Target, a DUF7674 domain-containing protein from Paenibacillaceae: MDYEELINYLLIQFPSLKEEYLENEHMHGLPHCVYETILVPEIEVWCKTKNDNNLVKLSDFLEELLLSDDSKIKEVVNVSVLEPIVLGSKDIIPYLSRHLHEVSQQELDYWQKRYSINDN

Starting antibody Fv, numbered sequentially along each chain: VH: EVKLVESGEGLVKPGGSLKLSCAASGFTLGSYYMSWVRQTPEKRLDWVAYIATGSSRTYYADTVKGRFTISRDNARNTLYLQMSSLKSEDTAMYYCTRENILMYVRYFDVWGTGTTVTVSS VL: DIVMTQSQKFMSTSVGDRVSVTCKASQNIRDDLAWYQQKSGQSPKVVIYSASTRESGVPDRFTGSGSGTDFTLTISNVQSEDLAEYFCHQGFIIASTFGGGTKLEIK

Computed backbone of the complex, before any changes:
């Protein structure tokens, strides 16, 4: 799977996101924007409503992307999903972490450490 | 050729307002994280404002919070900085910058030509 | 804020020399440091990122080293076109900061 397929792959895995994507033409073709603006808010909702079915699918999805040989794919997950969660959604991290696989959890821990210096 | 060109230079009085523009060519501006960085007359470089892709998240230096607004128009491939309540310490050359993120390290890989803002009575 | 300190404002050198510009961070920033070169009348341009990685097109005589809090830009076999001001910059957090600059001059 290529960087150019990231938006399509997201919408195939989570068809419920398609309506918001189609209503926002300014995001078309911009994987960083779509993941940060559409996916991240839904992750927050899934964690707060304890939607474990979507969180299991999400955990598999994120792990697959982070195991990619393409650094641009890994950067979308890290910079447009995990970092925004650490900066703006810290309250969901304990519940989200229950579902994350090894590589995804390692990357989330990295971002938490990076910004924890500001707490001291 | 990748290029950033700022405009909107001006001489304003303290308390005044000014809007800067930055035209991007050779790349899709909406695909990149963008910033404004200013250089004071003493040559100090200060990061001013940062905007994520798609205009979803913005961040500001403490010295400009509540006074400056970063925005972008992806259809026009243009970045903006709306400045208000200007102070003499805002006098600087303002650069539009493109961020590159490689292995999660942020640095400014493209800088514009700069535009001058002077705040004095 | 993470304070970036370049203790030398000016350094004099001659063509062919080896010079080192230092930068110290007020806290551990790992290797999330970049070096920018600014020639008179021009915009800054990146020469080193990730502490030691050269930007494309930067000559091999530019080397970056260090991690954590102490960083060095070394220019071996200095050429006349290397005479500029050099700034370090942390990209460790979004609220990034720059060193005060070191101006490299020729005798």
């Amino acid at each position: 799977m290529d960087y150019e397929e990231l938006i399509n792959y997201l919408l195939i895995q989570f068809p419920s996101l398609k309506e918001e994507y189609l209503e926002n033409e300014h995001m078309h073709g911009l994987p960083h924007c779509v993941y940060e603006t559409i996916l991240v808010p839904e992750i927050e909702v899934w964690c707060k409503t304890k939607n474990d079915n979507n969180l299991v699918k999400l955990s598999d999805f994120l792990e697959e992307l982070l195991l990619s040989d393409d650094s641009k794919i890994k950067e979308v997950v890290n910079v447009s999903v995990l970092e925004p969660i650490v900066l703006g959604s810290k309250d969901i991290i304990p519940y989200l972490s229950r579902h994350l696989h090894e590589v995804s959890q390692q990357e989330l821990d990295y971002w938490q450490k990076r910004y924890s210096i500001n707490d001291n | 050729e990748v290029k950033l060109v700022e405009s909107g230079e001006g001489l304003v009085k303290p308390g005044g307002s000014l809007k800067l523009s930055c035209a991007a060519s050779g790349f899709t501006l909406g695909s990149y994280y963008m910033s404004w960085v200013r250089q004071t007359p003493e040559k100090r470089l200060d990061w001013v404002a940062y905007i994520a892709t798609g205009s979803s998240r913005t961040y500001y230096a403490d010295t400009v919070k509540g006074r400056f607004t970063i925005s972008r128009d992806n259809a026009r491939n243009t970045l903006y900085l709306q400045m208000s309540s200007l102070k003499s310490e805002d006098t600087a050359m303002y650069y539009c910058t493109r961020e590159n993120i490689l292995m999660y390290v942020r640095y400014f890989d493209v800088w514009g030509t700069g535009t001058t803002v002077t705040v004095s009575s | 804020d993470i304070v970036m300190t370049q203790s030398q404002k000016f350094m004099s050198t001659s063509v062919g020399d080896r010079v080192s510009v230092t930068c110290k961070a007020s806290q551990n920033i790992r290797d999330d440091l970049a070096w920018y070169q600014q020639k008179s009348g021009q915009s800054p341009k990146v020469v080193i990122y990730s502490a030691s990685t050269r930007e494309s097109g930067v000559p091999d005589r530019f080397t970056g080293s260090g991690s954590g809090t102490d960083f060095t830009l070394t220019i071996s076999n200095v050429q006349s076109e290397d005479l500029a001001e050099y700034f370090c910059h942390q990209g460790f957090i979004i609220a990034s900061t720059f060193g005060g600059g070191t101006k490299l001059e020729i005798k």

All structures and binding effects described here are computed, not measured.

## Variant 1

The starting design, the first template, takes threonine in place of heavy Gly54 and arginine in place of heavy Leu102. The old residues graze target Cys33 and Glu75, respectively. The predicted effect is that binding gets weaker. The variant cannot be placed reliably on the target, so contacts offer no explanation.

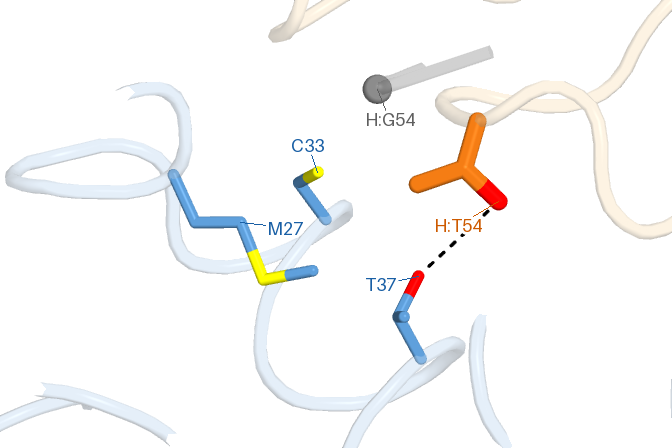
Threonine (orange) in place of heavy Gly54 (gray), with target Met27, Cys33 and Thr37 (blue). Throughout, dashed lines are the polar contacts of just the one model drawn; the text counts only contacts that most of the models share.

## Variant 2

The changes are serine in place of light Phe92 and arginine in place of light Ile94. The phenylalanine rests against target Arg114 and Ile117, its backbone hydrogen-bonding to the former; the isoleucine meets target Leu87. Given both, the binder is expected to bind worse. No dependable bound structure emerges, but losing two hydrophobic side chains is a plausible cause.

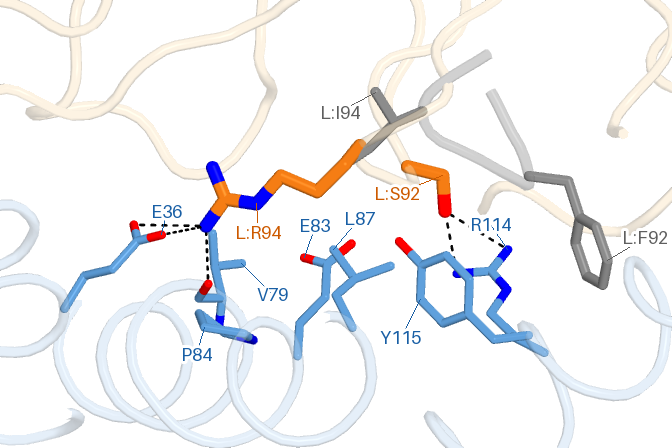
Serine and arginine in place of light Phe92 and Ile94, with target Leu87, Arg114 and Tyr115.

## Variant 3

This variant has phenylalanine in place of heavy Tyr33 and glycine in place of heavy Met103. The tyrosine hydrogen-bonds to target Glu36 and Ser80 and touches Val79; the methionine's backbone bonds to target Glu75. In the prediction, the pair seems to help binding, and it becomes the template.

The phenylalanine lies against target His32 and Val79, while glycine keeps the backbone bond. The hydroxyl and the methionine side chain thus appear dispensable, though neither change can be credited alone.

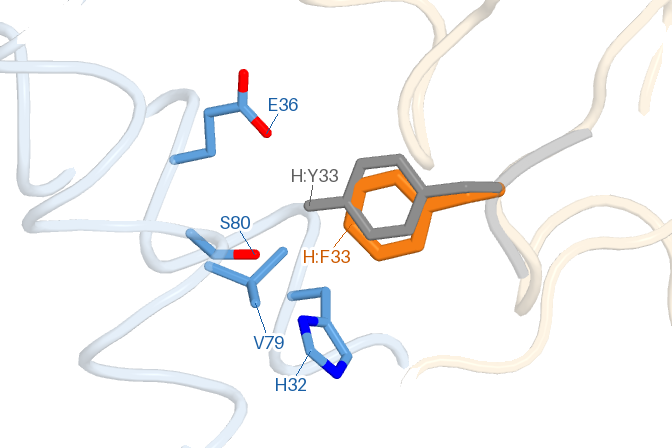
Phenylalanine in place of heavy Tyr33, with target His32, Glu36, Val79 and Ser80.

## Variant 4

Leucine goes in place of light Gly91, which skims target Arg114. The bottom line is poorer predicted binding. Leucine makes no closer contact, although light Arg30 gains a hydrogen bond to target Tyr110 and light Ile94 meets target Leu87. These gains leave the loss unexplained; the loop may need glycine's smallness or flexibility.

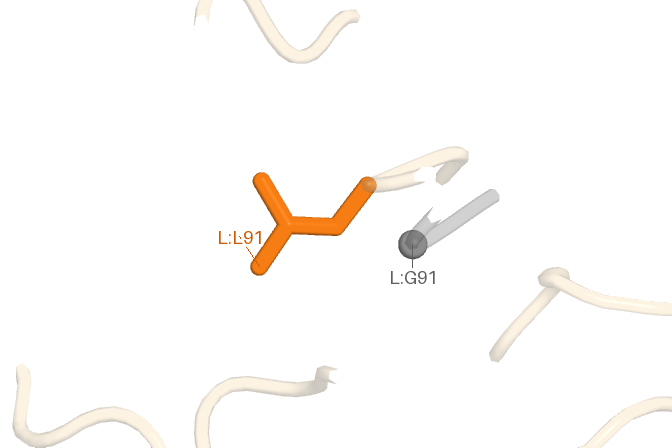
Leucine in place of light Gly91, with no target residue near enough to draw.

## Variant 5

The change is leucine in place of light Phe92, which contacts target Arg114 and Ile117. If it is made, the binder is predicted to bind about equally well, so the template stays. Leucine loses target Ile117 but keeps the packing and backbone bond with Arg114, to which heavy Tyr104 adds its own backbone bond. An aromatic ring seems optional here.

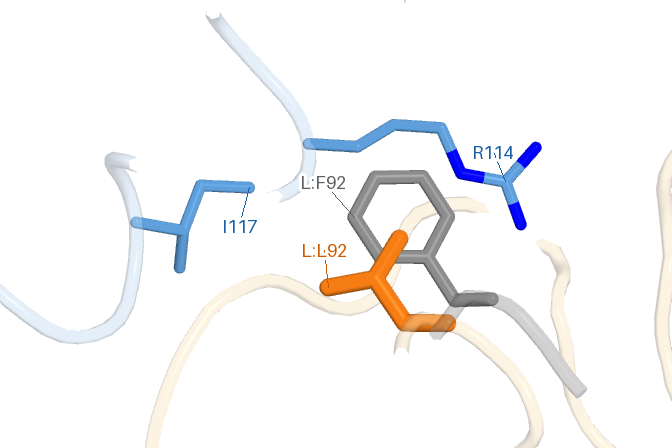
Leucine in place of light Phe92, with target Arg114 and Ile117.

## Variant 6

Tyrosine goes in place of heavy Leu102, which only brushes target Glu75. As modelled, this makes the binder bind much as before, and it is not kept. Tyrosine likewise stays at the fringe, probably leaving its ring little to do, though heavy Ile101 now meets target Glu75.

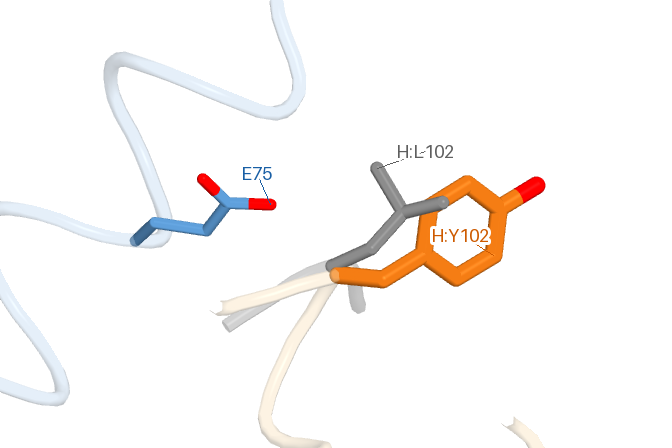
Tyrosine in place of heavy Leu102, with target Glu75.

## Variant 7

The changes are lysine in place of heavy Gly30, which grazes target Leu30, and phenylalanine in place of heavy Tyr104, which lies along target Lys74, Glu75 and Asn78 and hydrogen-bonds to the last. The expected effect is that binding gets neither stronger nor weaker, and the template stands.

Lysine leans on target Leu30, phenylalanine keeps the packing without the bond, and light Arg30 nears the like-charged target Arg114. The changes may be minor or may cancel.

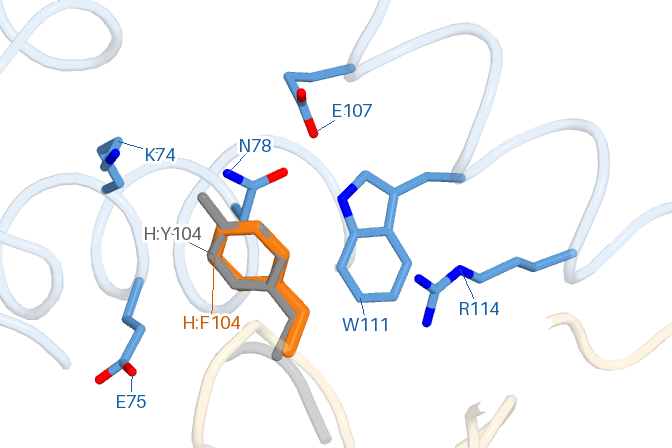
Phenylalanine in place of heavy Tyr104, with target Lys74, Glu75 and Asn78.

## Variant 8

Valine goes in place of heavy Tyr104, against the same stretch of target. Given this, the binder is predicted to bind about the same, and tyrosine stays. Valine touches target Asn78 and Trp111, while light Arg30 again approaches target Arg114. Modest hydrophobic contact apparently suffices here.

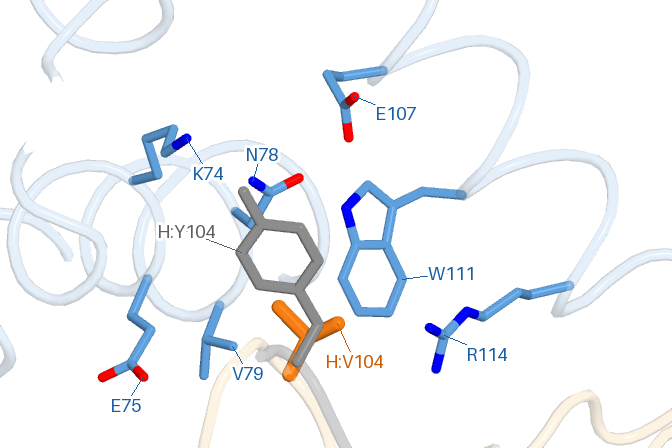
Valine in place of heavy Tyr104, with target Glu75, Asn78 and Trp111.

## Variant 9

This variant has alanine in place of heavy Ser31 and serine in place of heavy Ala52. The old residues scarcely reach target Leu30 and Glu36, respectively. The pair seems to help predicted binding and joins the template.

The new serine hydrogen-bonds to target Glu36, the alanine remains peripheral, and heavy Thr53 loses contact with target His32. Offering the carboxylate a hydroxyl is a plausible benefit, but the changes are not separated.

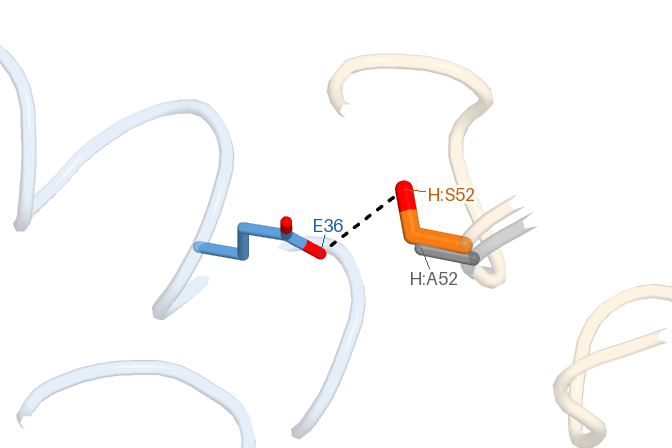
Serine in place of heavy Ala52, with target Glu36.

## Variant 10

Threonine goes in place of heavy Ile101, which sits against target Val79. The upshot is essentially unaffected predicted binding, so isoleucine stays. Threonine keeps that contact and hydrogen-bonds to target Glu75, but heavy Arg57 loses its bond to the target Val79 backbone, perhaps an even trade.

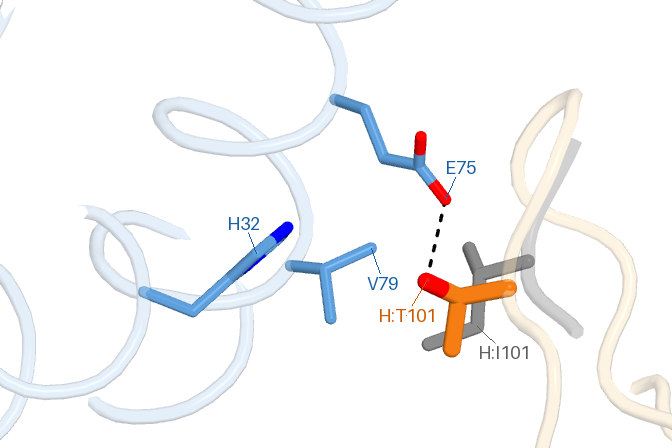
Threonine in place of heavy Ile101, with target His32, Glu75 and Val79.

## Variant 11

The changes are proline in place of heavy Ala31, at the edge of target Leu30, and lysine in place of heavy Arg57. The arginine forms a salt bridge with target Glu36, touches Pro84 and bonds to the Val79 backbone. If both are made, the binder is expected to bind worse.

Proline settles against target Leu30, while lysine retains only packing with target Glu36. Lysine may lack arginine's reach and multiple hydrogen-bond donors, though proline could also strain its loop.

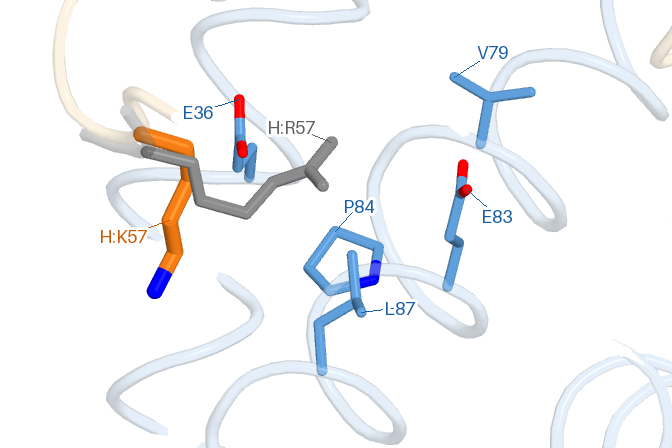
Lysine in place of heavy Arg57, with target Glu36, Val79 and Pro84.

## Variant 12

Leucine goes in place of heavy Phe33, which contacts target His32 and Val79, and glutamate in place of light Asp32, which pairs with target Arg114. Together they make the binder bind far worse in the prediction.

Leucine loses target His32; glutamate keeps the salt bridge and hydrogen-bonds to target Tyr110. Heavy Gly103 loses its bond to target Glu75, and heavy Arg106 nears the positive target Arg114. The missing ring, the longer acid or both may shift the fit.

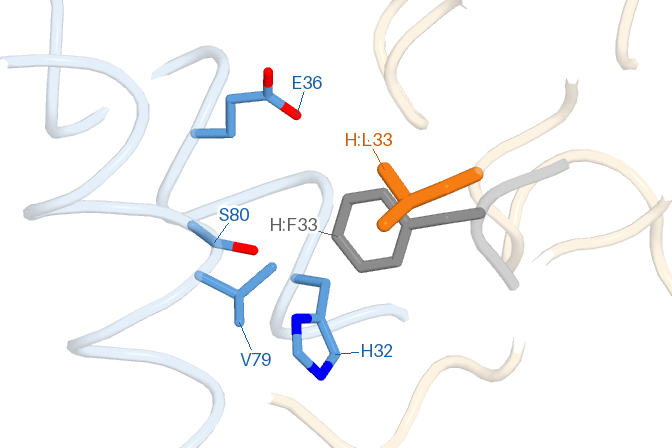
Leucine in place of heavy Phe33, with target His32 and Val79.

## Variant 13

The change is phenylalanine in place of heavy Ser52, which hydrogen-bonds to target Glu36. The computed effect is that binding gets weaker. The ring presses on that glutamate without bonding, and heavy Arg57 loses its bond to the target Val79 backbone. This acidic spot likely prefers a small polar partner.

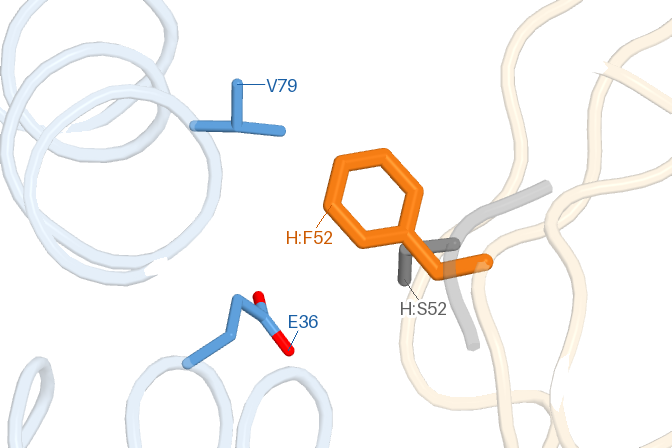
Phenylalanine in place of heavy Ser52, with target Glu36 and Val79.

## Variant 14

Isoleucine goes in place of heavy Leu102, in glancing contact with target Glu75. Given this, the binder is predicted to bind better, and it becomes the template. The contacts are unchanged and do not explain why; branching nearer the backbone may steady the loop.

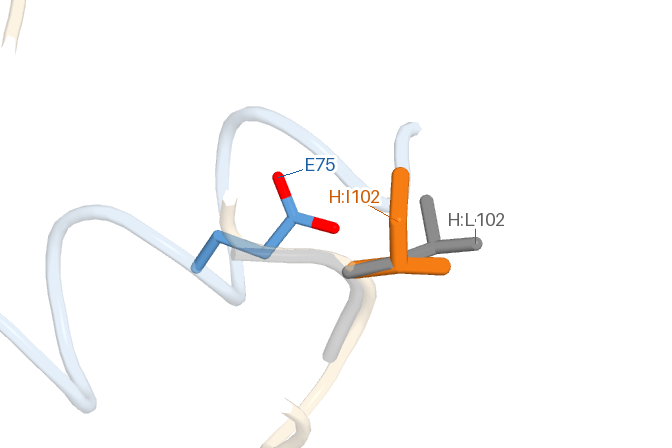
Isoleucine in place of heavy Leu102, with target Glu75.

## Variant 15

This variant has serine in place of heavy Ala31, which skims target Leu30, and lysine in place of heavy Arg106, which forms a salt bridge with target Glu83. The pair seems to hurt predicted binding severely.

Serine brushes target Leu30 and His32; lysine keeps the bridge and touches target Val79. Target Arg114 gains a backbone bond from heavy Tyr104 and is relieved of nearby light Arg30. None of this accounts for the drop, though arginine's particular geometry may matter.

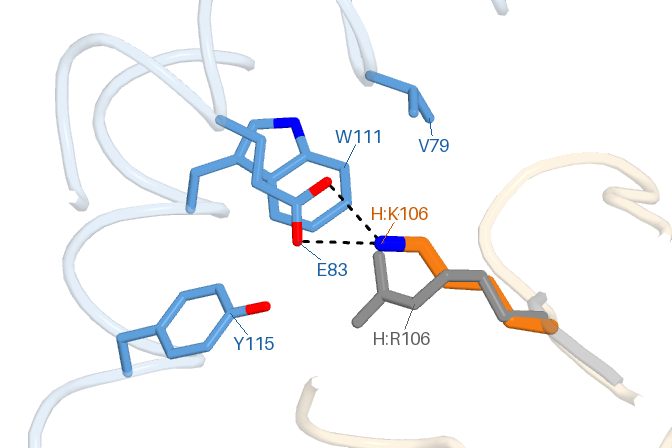
Lysine in place of heavy Arg106, with target Val79, Glu83, Trp111 and Tyr115.

## Overall best

Variant 14 is predicted to bind far better than the start, with a confidently modelled interface. Its new residues are heavy Ala31, Phe33, Ser52, Ile102 and Gly103.

Final sequence: VH: EVKLVESGEGLVKPGGSLKLSCAASGFTLGAYFMSWVRQTPEKRLDWVAYISTGSSRTYYADTVKGRFTISRDNARNTLYLQMSSLKSEDTAMYYCTRENIIGYVRYFDVWGTGTTVTVSS VL: DIVMTQSQKFMSTSVGDRVSVTCKASQNIRDDLAWYQQKSGQSPKVVIYSASTRESGVPDRFTGSGSGTDFTLTISNVQSEDLAEYFCHQGFIIASTFGGGTKLEIK

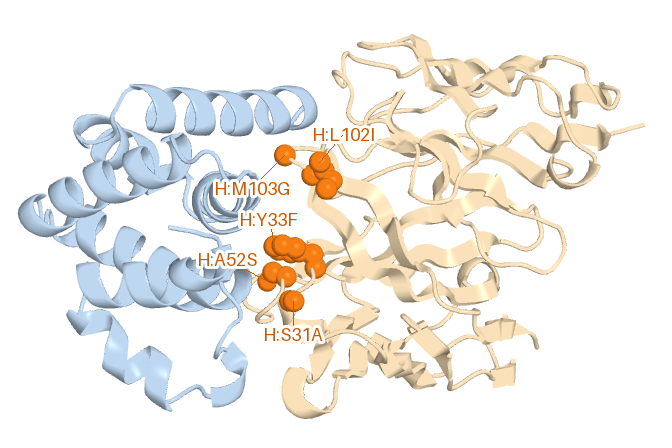
The final complex, with the target pale blue, the binder pale orange and side chains differing from the start as orange spheres.

## What the target wants

The predictions favor partners for the target's charges: heavy Arg57 and the small hydroxyls of heavy Ser52 and Ser56 at target Glu36, heavy Arg106 at target Glu83, and light Asp32 at target Arg114. They also favor an aromatic ring at heavy 33 against target His32 and Val79, isoleucine at heavy 102, a backbone bond from heavy 103 to target Glu75, and hydrophobic residues at light 92 to 94, beside target Arg114 and Tyr115. Heavy 101 tolerates threonine, and heavy 104 phenylalanine or valine.

They argue against bulk at heavy 52 or light 91. Paired changes, where blame is uncertain, also suggest avoiding lysine for heavy Arg57 or Arg106, leucine at heavy 33 with glutamate at light 32, threonine at heavy 54 with arginine at heavy 102, and polar replacements at light 92 and 94.